The target is arsenite methyltransferase.

Target sequence: MEEKVCPVWVGYILLSPGRKWFENPKKLLSPYISEGMTALDVGSAMGFFSLPMAKMVGKSGKVICVDVQEKMVQKLAKRARRAGLSDVIETRVCPYNTLGLDDLKEKVDFVLAYAVVHEMPDAANFFAEIFDVLKSGGKVFFAEPKGHVSNEDFEATLAIAEEKGFSIVKKWEIRKSQVALLQK

Starting binder: SINLSEAERAALEILGELRQELAEAVREGDEEGIQETFRHMRRILYFVGASPEEAEAVIRAMLEEVLAEQ

Predicted complex (target, then binder):
């Protein structure tokens, strides 16, 4: 009697050598997120990062989740409701060429830009928008995957962020990503 | 049976839903939706420790399944 075969893509994930070193979003991001903060998740999709971030900022905080796809925003809102996080999660649909955050000038404590900036049409515009929404001293967790984003491209993108007013607090690597903590 | 952390379970659940979104985008010929869905998949896959090559292999396997279902 044969059972259904596990999909191949599930096998790649479950048998991946890196699985033993798997980090959760809470462990990675908790050094930078405090209760009561307003955080921004760029390219939030269905909330893989946003929901853990919402738990970290707590009921007195807020996570603003921005995505170009209305369907993703709707699914995230549904997942937030089921998790009891609707009062913390705020979802937004944005145009392709802007985050649409004019109402958030100097209101954001922390921005997550994990593996998203290399996909944007204009990195300079992105960092200008993020700079405007961040409070003084606010931070950005900026990460790009090694291998598809060369070190040269990562450094070029950091130079763009610096031109827009960010300072680089720290650079390091995690498993498969180049990471920089930026500060306004 | 396999023991999964909370984060591993969340990743698999969301990747499964993204695969469904990929199927929808393919059926509709929504090329922008296809690429955006790939971006979301990559974001999670890189975080859980996939190399770029491993992430593309996962995405290719999902896409092959989706195309076979059409």
């Amino acid at each position: 009697m044969e059972e259904k075969v596990c999909p191949v893509w599930v096998g790649y994930i479950l048998l991946s050598p890196g699985r033993k070193w798997f980090e959760n979003p809470k462990k990675l991001l908790s050094p930078y997120i405090s209760e009561g903060m307003t955080a921004l998740d760029v390219g939030s999709a269905m909330g893989f990062f946003s929901l853990p971030m919402a738990k970290m900022v707590g009921k007195s905080g807020k996570v603003i989740c921005v995505d170009v796809q209305e369907k993703m925003v709707q699914k995230l809102a549904k997942r937030a409701r089921r998790a009891g996080l609707s009062d913390v999660i705020e979802t937004r649909v944005c145009p392709y060429n802007t985050l649409g955050l004019d109402d958030l000038k100097e209101k954001v404590d922390f921005v997550l830009a994990y593996a998203v900036v290399h996909e944007m049409p204009d990195a300079a515009n992105f960092f200008a928008e993020i700079f405007d929404v961040l409070k003084s001293g606010g931070k950005v967790f900026f990460a790009e995957p090694k291998g598809h984003v060369s070190n040269e491209d990562f450094e070029a993108t950091l130079a763009i962020a610096e031109e827009k007013g960010f300072s680089i607090v720290k650079k390091w690597e995690i498993r498969k990503s180049q990471v920089a903590l930026l500060q306004k | 049976s396999i023991n999964l952390s909370e984060a591993e379970r969340a990743a698999l659940e969301i990747l499964g839903e993204l695969r469904q979104e990929l199927a929808e985008a393919v059926r509709e010929g929504d090329e922008e939706g296809i690429q955006e869905t790939f971006r979301h998949m990559r974001r999670i896959l890189y975080f859980v420790g996939a190399s770029p090559e491993e992430a593309e292999a996962v995405i290719r396997a999902m896409l092959e399944e989706v195309l076979a279902e059409q």

All structures and effects on binding described here were computed from a model of the interface, and none was measured.

## Mutant 1: L18F

L18F, in the binder's first helix, was expected to reduce affinity. Leu18 lay against the target's Met46 and Met72, and Phe reached only the same methionines. The binder's Glu21 gained contacts, but its Ile14 lost Met46, and Arg43 and Pro52 also lost contacts farther away. The rigid ring may have disturbed a fit that suited Leu, so the starting binder stayed the best design so far.

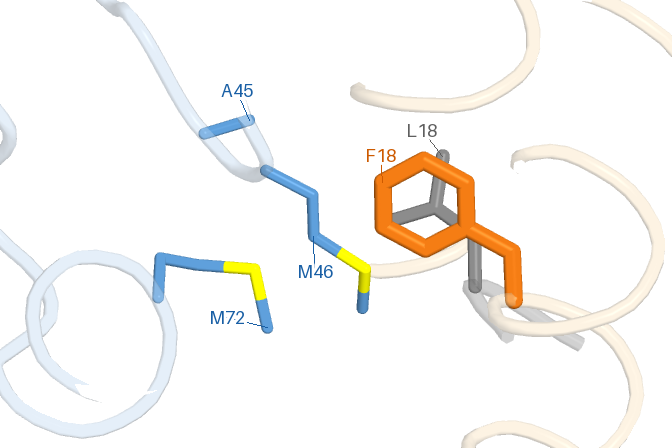
L18F beside the target's Ala45, Met46 and Met72, with the old side chain gray, the new one orange and target residues blue. The close-ups each come from a single predicted structure, whose polar contacts are dashed; the text follows the consensus of the predictions, so the two can differ.

## Mutant 2: I14L and A57L

Together, I14L in helix 1 and A57L in helix 3 were predicted to lower affinity. Leu14 kept the contacts of Ile14 with the target's Met46, Phe48 and Arg79, while Leu57 met the target's Tyr12 as Ala had. The contacts did not explain the decline, and neither change could be blamed individually.

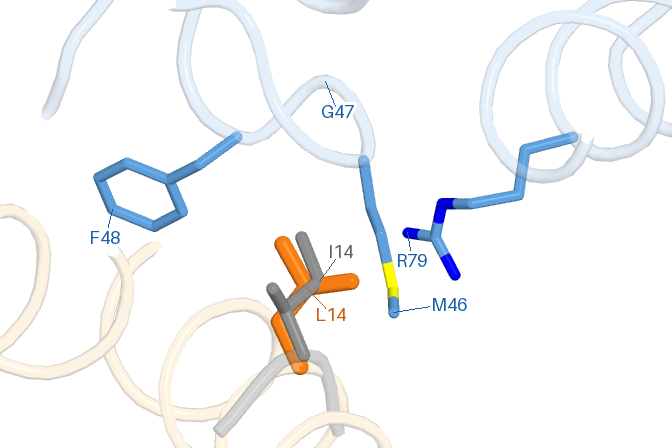
I14L with the target's Met46, Gly47, Phe48 and Arg79.

## Mutant 3: F47Y

Affinity was expected to fall with F47Y in helix 2. The binder's Phe47 had touched the target's Glu23, Asn24, Pro25, Leu28, Phe48, Phe49 and Tyr114. Tyr kept the aromatic partners and formed a hydrogen bond to the backbone of target Gly43, but lost the others. Accommodating the hydroxyl probably shifted the ring at a cost the new bond did not repay.

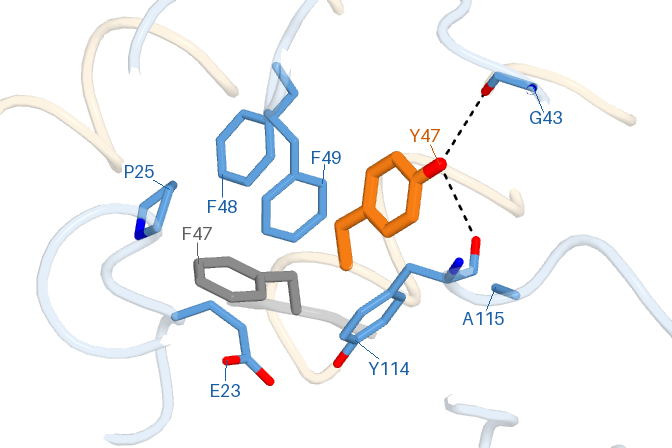
F47Y among the target's Glu23, Pro25, Gly43, Phe48, Phe49, Tyr114 and Ala115.

## Mutant 4: I44D

I44D, also in helix 2, was expected to reduce affinity. Both Ile and Asp touched the target's Phe48, but a carboxylate is costly to shield from water and gets little back from an aromatic face. That mismatch was the likely cause, although the binder's Glu36 and Arg43 also lost contact with the target's Val68 and Val116, respectively.

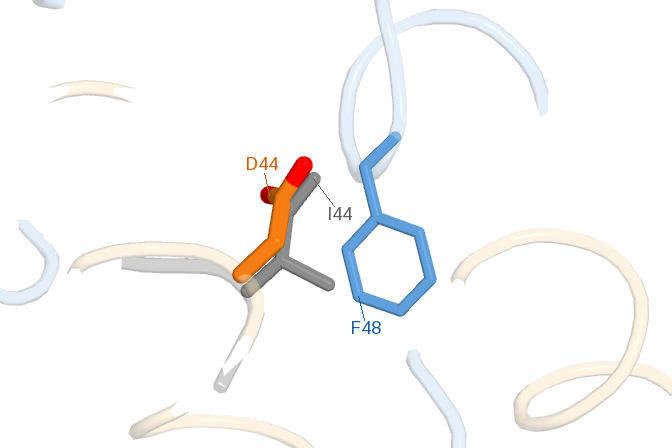
I44D next to the target's Phe48.

## Mutant 5: F47K

F47K was expected to enhance affinity, and this mutant became the best design so far. Lys gave up much of the surface that Phe had covered, yet stayed against the target's Phe49 and Tyr114 and formed hydrogen bonds to the backbone of Gly43 and Tyr114.

Lys carries an amine, a good donor for backbone carbonyls, on a flexible hydrocarbon stem. It plausibly reached those acceptors more comfortably than the rigid Tyr could. In helix 1, the binder's Ala7, Ala11 and Leu12 also picked up the target's Phe48, Phe22 and Trp9, respectively, while a few other contacts lapsed.

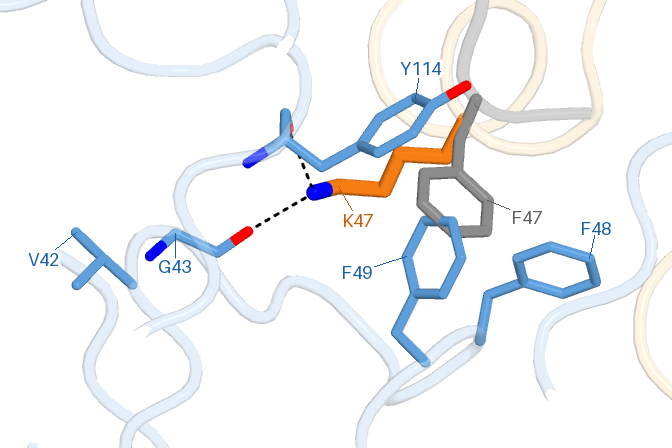
F47K, with the old binder laid onto the new pose, near the target's Val42, Gly43, Phe48, Phe49 and Tyr114.

## Mutant 6: E6D and A61M

Combining E6D in helix 1 with A61M in helix 3 left predicted affinity about the same. The shorter Asp6 lost the salt bridge to target Lys55, while Met61 added Tyr12 to the target's Val8 and Trp9, which Ala already touched. The effects may have cancelled or both been small, and neither change was kept.

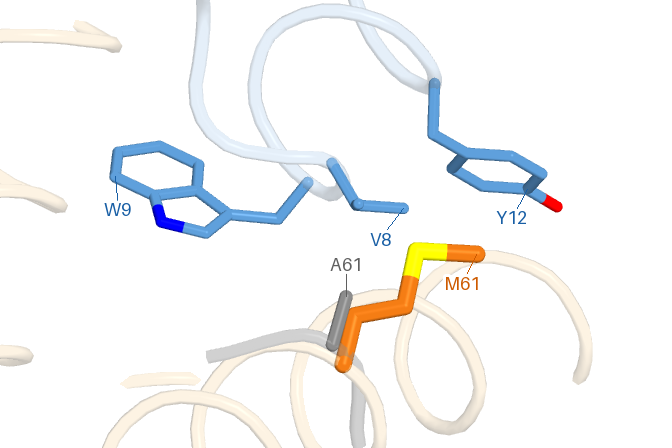
A61M against the target's Val8, Trp9 and Tyr12.

## Mutant 7: E8D and K47L

E8D with K47L was expected to reduce affinity sharply. In helix 1, Asp8 kept the salt bridge to target Arg19 but lost the contacts Glu had made with Leu14 and Phe22. Leu47 still touched the target's Phe49 and Tyr114, but had no amine to bond with the backbone. Losing those bonds without regaining the broad coverage of Phe was a plausible cause, though the shorter acid may have contributed too.

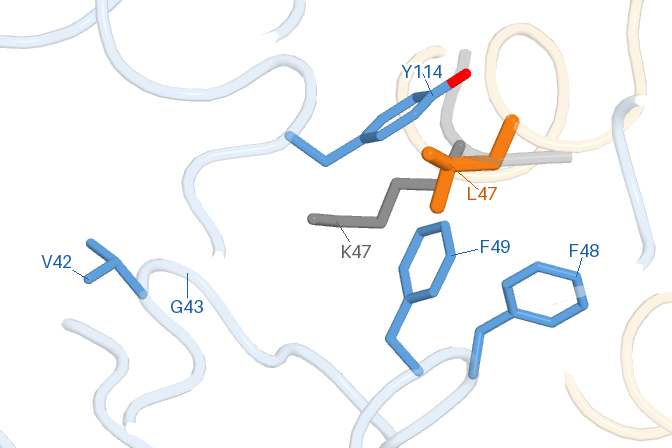
K47L near the target's Val42, Gly43, Phe48, Phe49 and Tyr114.

## Mutant 8: A50K and E65R

Lower affinity was expected from A50K, in the loop after helix 2, paired with E65R in helix 3. Ala50 had rested against target Trp21, whereas Lys touched Leu14 and bonded to its backbone. Arg65 stayed beside target Trp9 but lost the hydrogen bond Glu had made, consistent with replacing an acceptor by a donor. The binder's Val48 also lost Trp21, so poorer engagement of both tryptophans may have mattered.

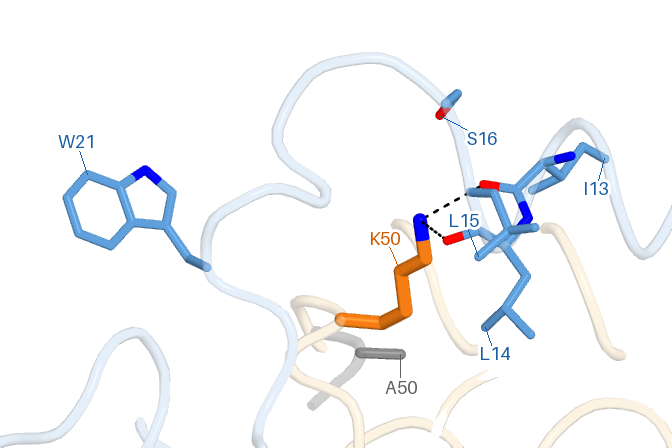
A50K with the target's Ile13, Leu14, Leu15, Ser16 and Trp21.

## Mutant 9: Y46F

Y46F in helix 2 was expected to leave affinity essentially unchanged. Phe sat against the target's Pro145 and His148 just as Tyr had, suggesting that the hydroxyl added little there. The best design so far kept Tyr46.

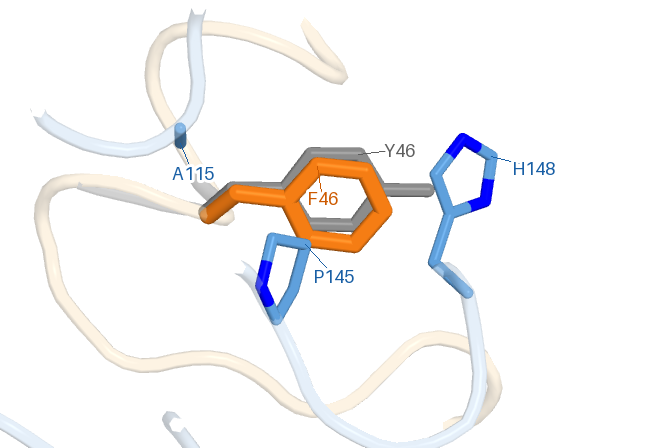
Y46F beside the target's Ala115, Pro145 and His148.

## Mutant 10: E21D and H40N

E21D in helix 1 and H40N in helix 2 were together expected to enhance affinity, and both were carried forward in the new best design so far. Glu21 had formed salt bridges with the target's Lys71 and Lys75, while Asp kept only the one to Lys75. Asn40 preserved the hydrogen bond to target Gln69 and the contact with Met72, though it nestled less against Gln69 than His had.

Elsewhere, the binder's Val58 gained target Ile13 and its Arg43 lost a bond to the backbone of target Gly43. Shorter side chains may have let the helices settle better, but the contacts offered no clear explanation, and the credit belonged to the pair.

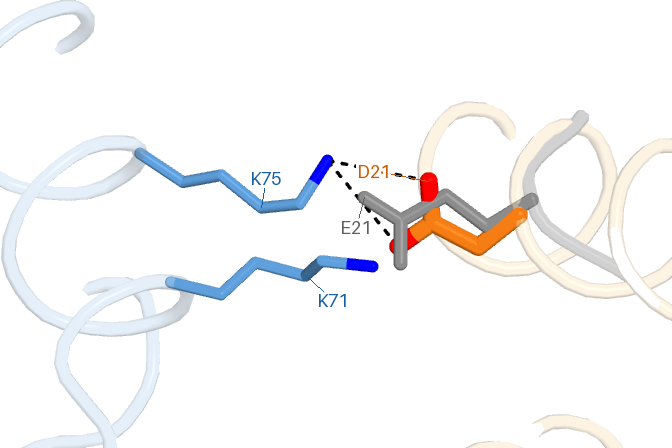
E21D with the target's Lys71 and Lys75.

## Mutant 11: V48A and P52V

No appreciable shift in affinity was expected from V48A in helix 2 plus P52V in helix 3. Ala48 lost target Trp21 but retained Phe22, Phe48 and a backbone-to-backbone hydrogen bond with Glu23, which needs no particular side chain. Val52 touched the target's Gly147 and His148 as Pro had. Neither change was adopted.

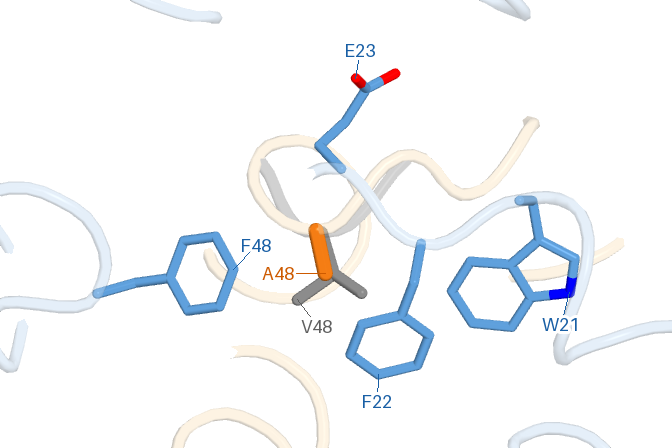
V48A near the target's Trp21, Phe22, Glu23 and Phe48.

## Mutant 12: P52Q

On its own, P52Q was expected to make little difference to affinity. Pro52 had leaned on the target's loop at Gly147 and His148, which Gln only grazed. This suggested that the contact contributed little, and Pro stayed.

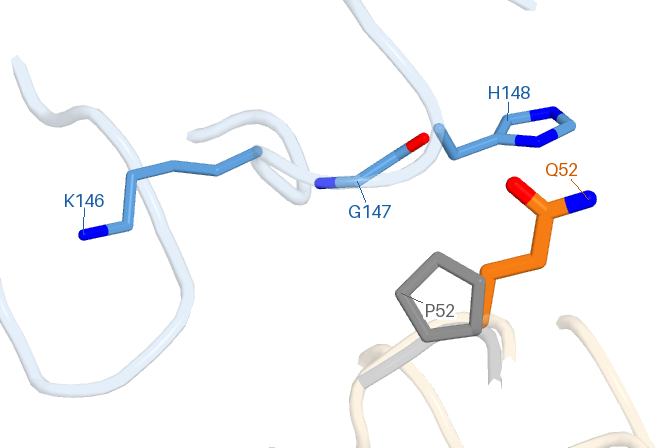
P52Q by the target's Lys146, Gly147 and His148.

## Mutant 13: A7R and K47E

A7R in helix 1, together with K47E, was expected to reduce affinity. Arg7 reached beyond target Phe48, the partner of Ala7, to Phe22, Asn24 and Pro25. Glu47 touched the target's Phe48 and Phe49 but lost Tyr114 and both backbone hydrogen bonds. A carboxylate cannot donate to carbonyl oxygens, which could explain the decline, although crowding by Arg7 could not be excluded.

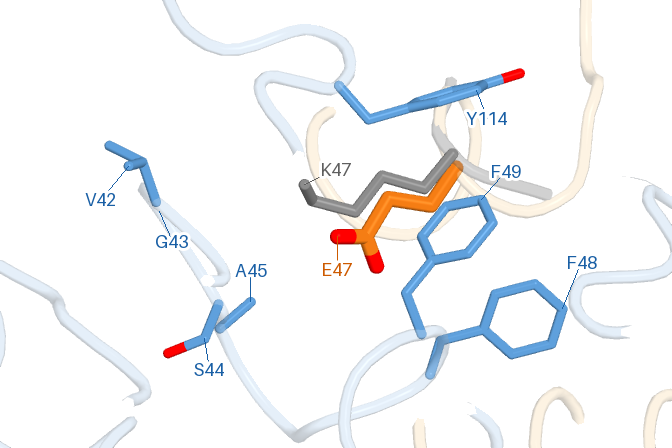
K47E among the target's Val42, Gly43, Ser44, Ala45, Phe48, Phe49 and Tyr114.

## Mutant 14: E54Y

Predicted affinity held roughly steady with E54Y in helix 3. Glu54 had touched and hydrogen-bonded to target Trp21. Tyr kept the contact but bonded instead to the target's Ser16 and the backbone of Tyr12, lying against both. Meanwhile, target Ile13 lost the binder's Val58 and gained its Leu15. The extra reach seemed to amount to an even trade, and Glu54 remained.

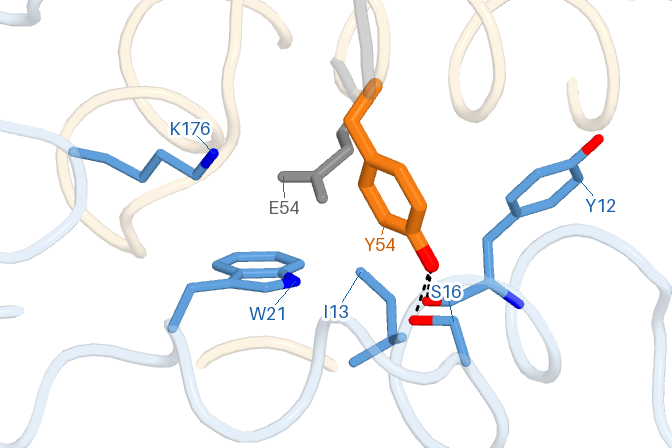
E54Y with the target's Tyr12, Ile13, Ser16, Trp21 and Lys176.

## Mutant 15: E8M and I14P

The helix 1 changes E8M and I14P were jointly expected to reduce affinity. Met8 touched the target's Leu14, Arg19 and Phe22 but could not keep the salt bridge to Arg19. Pro14 retained the target's Met46 and Arg79 and lost Phe48. Proline also lacks the backbone NH that a helix relies on, so either change could have been responsible.

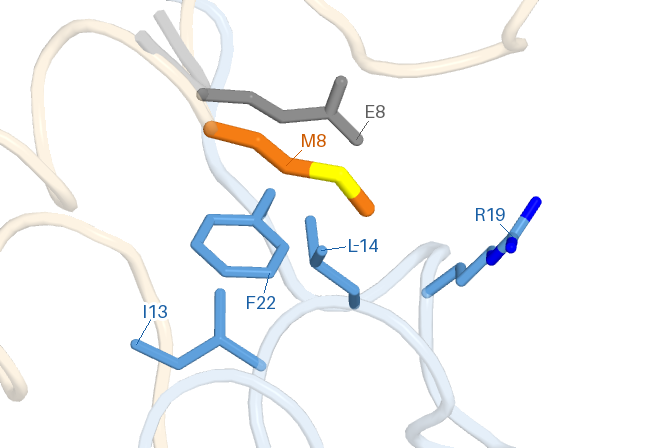
E8M near the target's Ile13, Leu14, Arg19 and Phe22.

## Mutant 16: N3S and A57L

N3S with A57L was expected to have no real effect on affinity. In the binder's N-terminal loop, Asn3 had only brushed target Arg19, and the backbone of Ser3 made a hydrogen bond to it. Leu57 again found only target Tyr12. Neither change was kept. Leu57 appeared tolerable in this setting, but it was never tested alone.

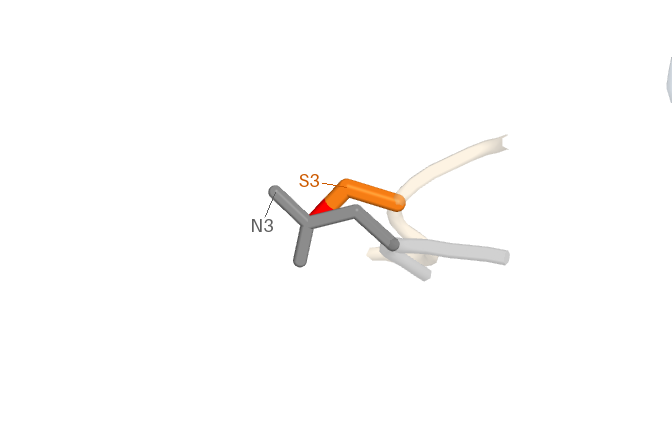
N3S, with no target residue close enough to be drawn.

## The final design

The best design overall was mutant 10, carrying E21D, H40N and F47K. Its interface was modelled with confidence, and it was expected to have much higher affinity than the starting binder.

Final sequence: SINLSEAERAALEILGELRQDLAEAVREGDEEGIQETFRNMRRILYKVGASPEEAEAVIRAMLEEVLAEQ

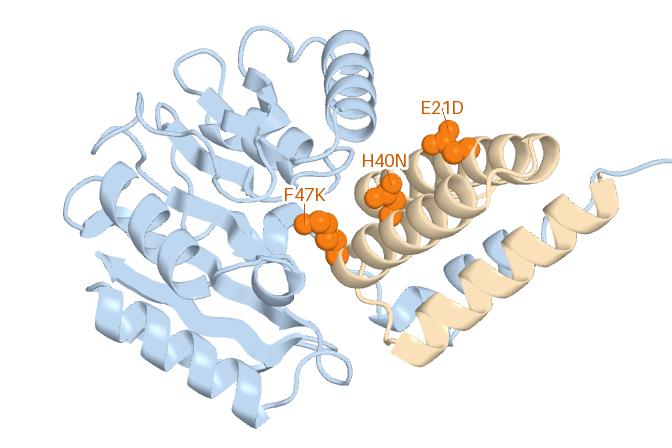
The whole final complex, with the target pale blue, the binder pale orange and the side chains that differ from the start as orange spheres.

## What the predictions favored

The clearest preference was at binder position 47, where Lys lay against the target's Phe49 and Tyr114 and bonded to the backbone of Gly43 and Tyr114. This site appeared to want a long, flexible donor. Tyr fared worse than Phe, and mutants with Leu or Glu fared worse than Lys, though each carried a second change.

Around the target's Met46 and Phe48, the predictions favored aliphatic side chains at binder positions 14, 18 and 44. The binder's Leu12, Leu15, Val58, Ala61 and Met62 covered the hydrophobic stretch from target Val8 to Leu14. Among polar contacts, the favored design placed Glu8 against target Arg19 and Arg43 against target Asp67, with the compact pair Asp21 and Asn40 meeting target Lys75 and Gln69.

The predictions argued against an aromatic ring at 18 or an acid at 44 and, less directly, against proline within helix 1 or giving up Glu8. Positions 46, 52 and 54 tolerated the changes tried, and reaching more target residues did not by itself raise predicted affinity.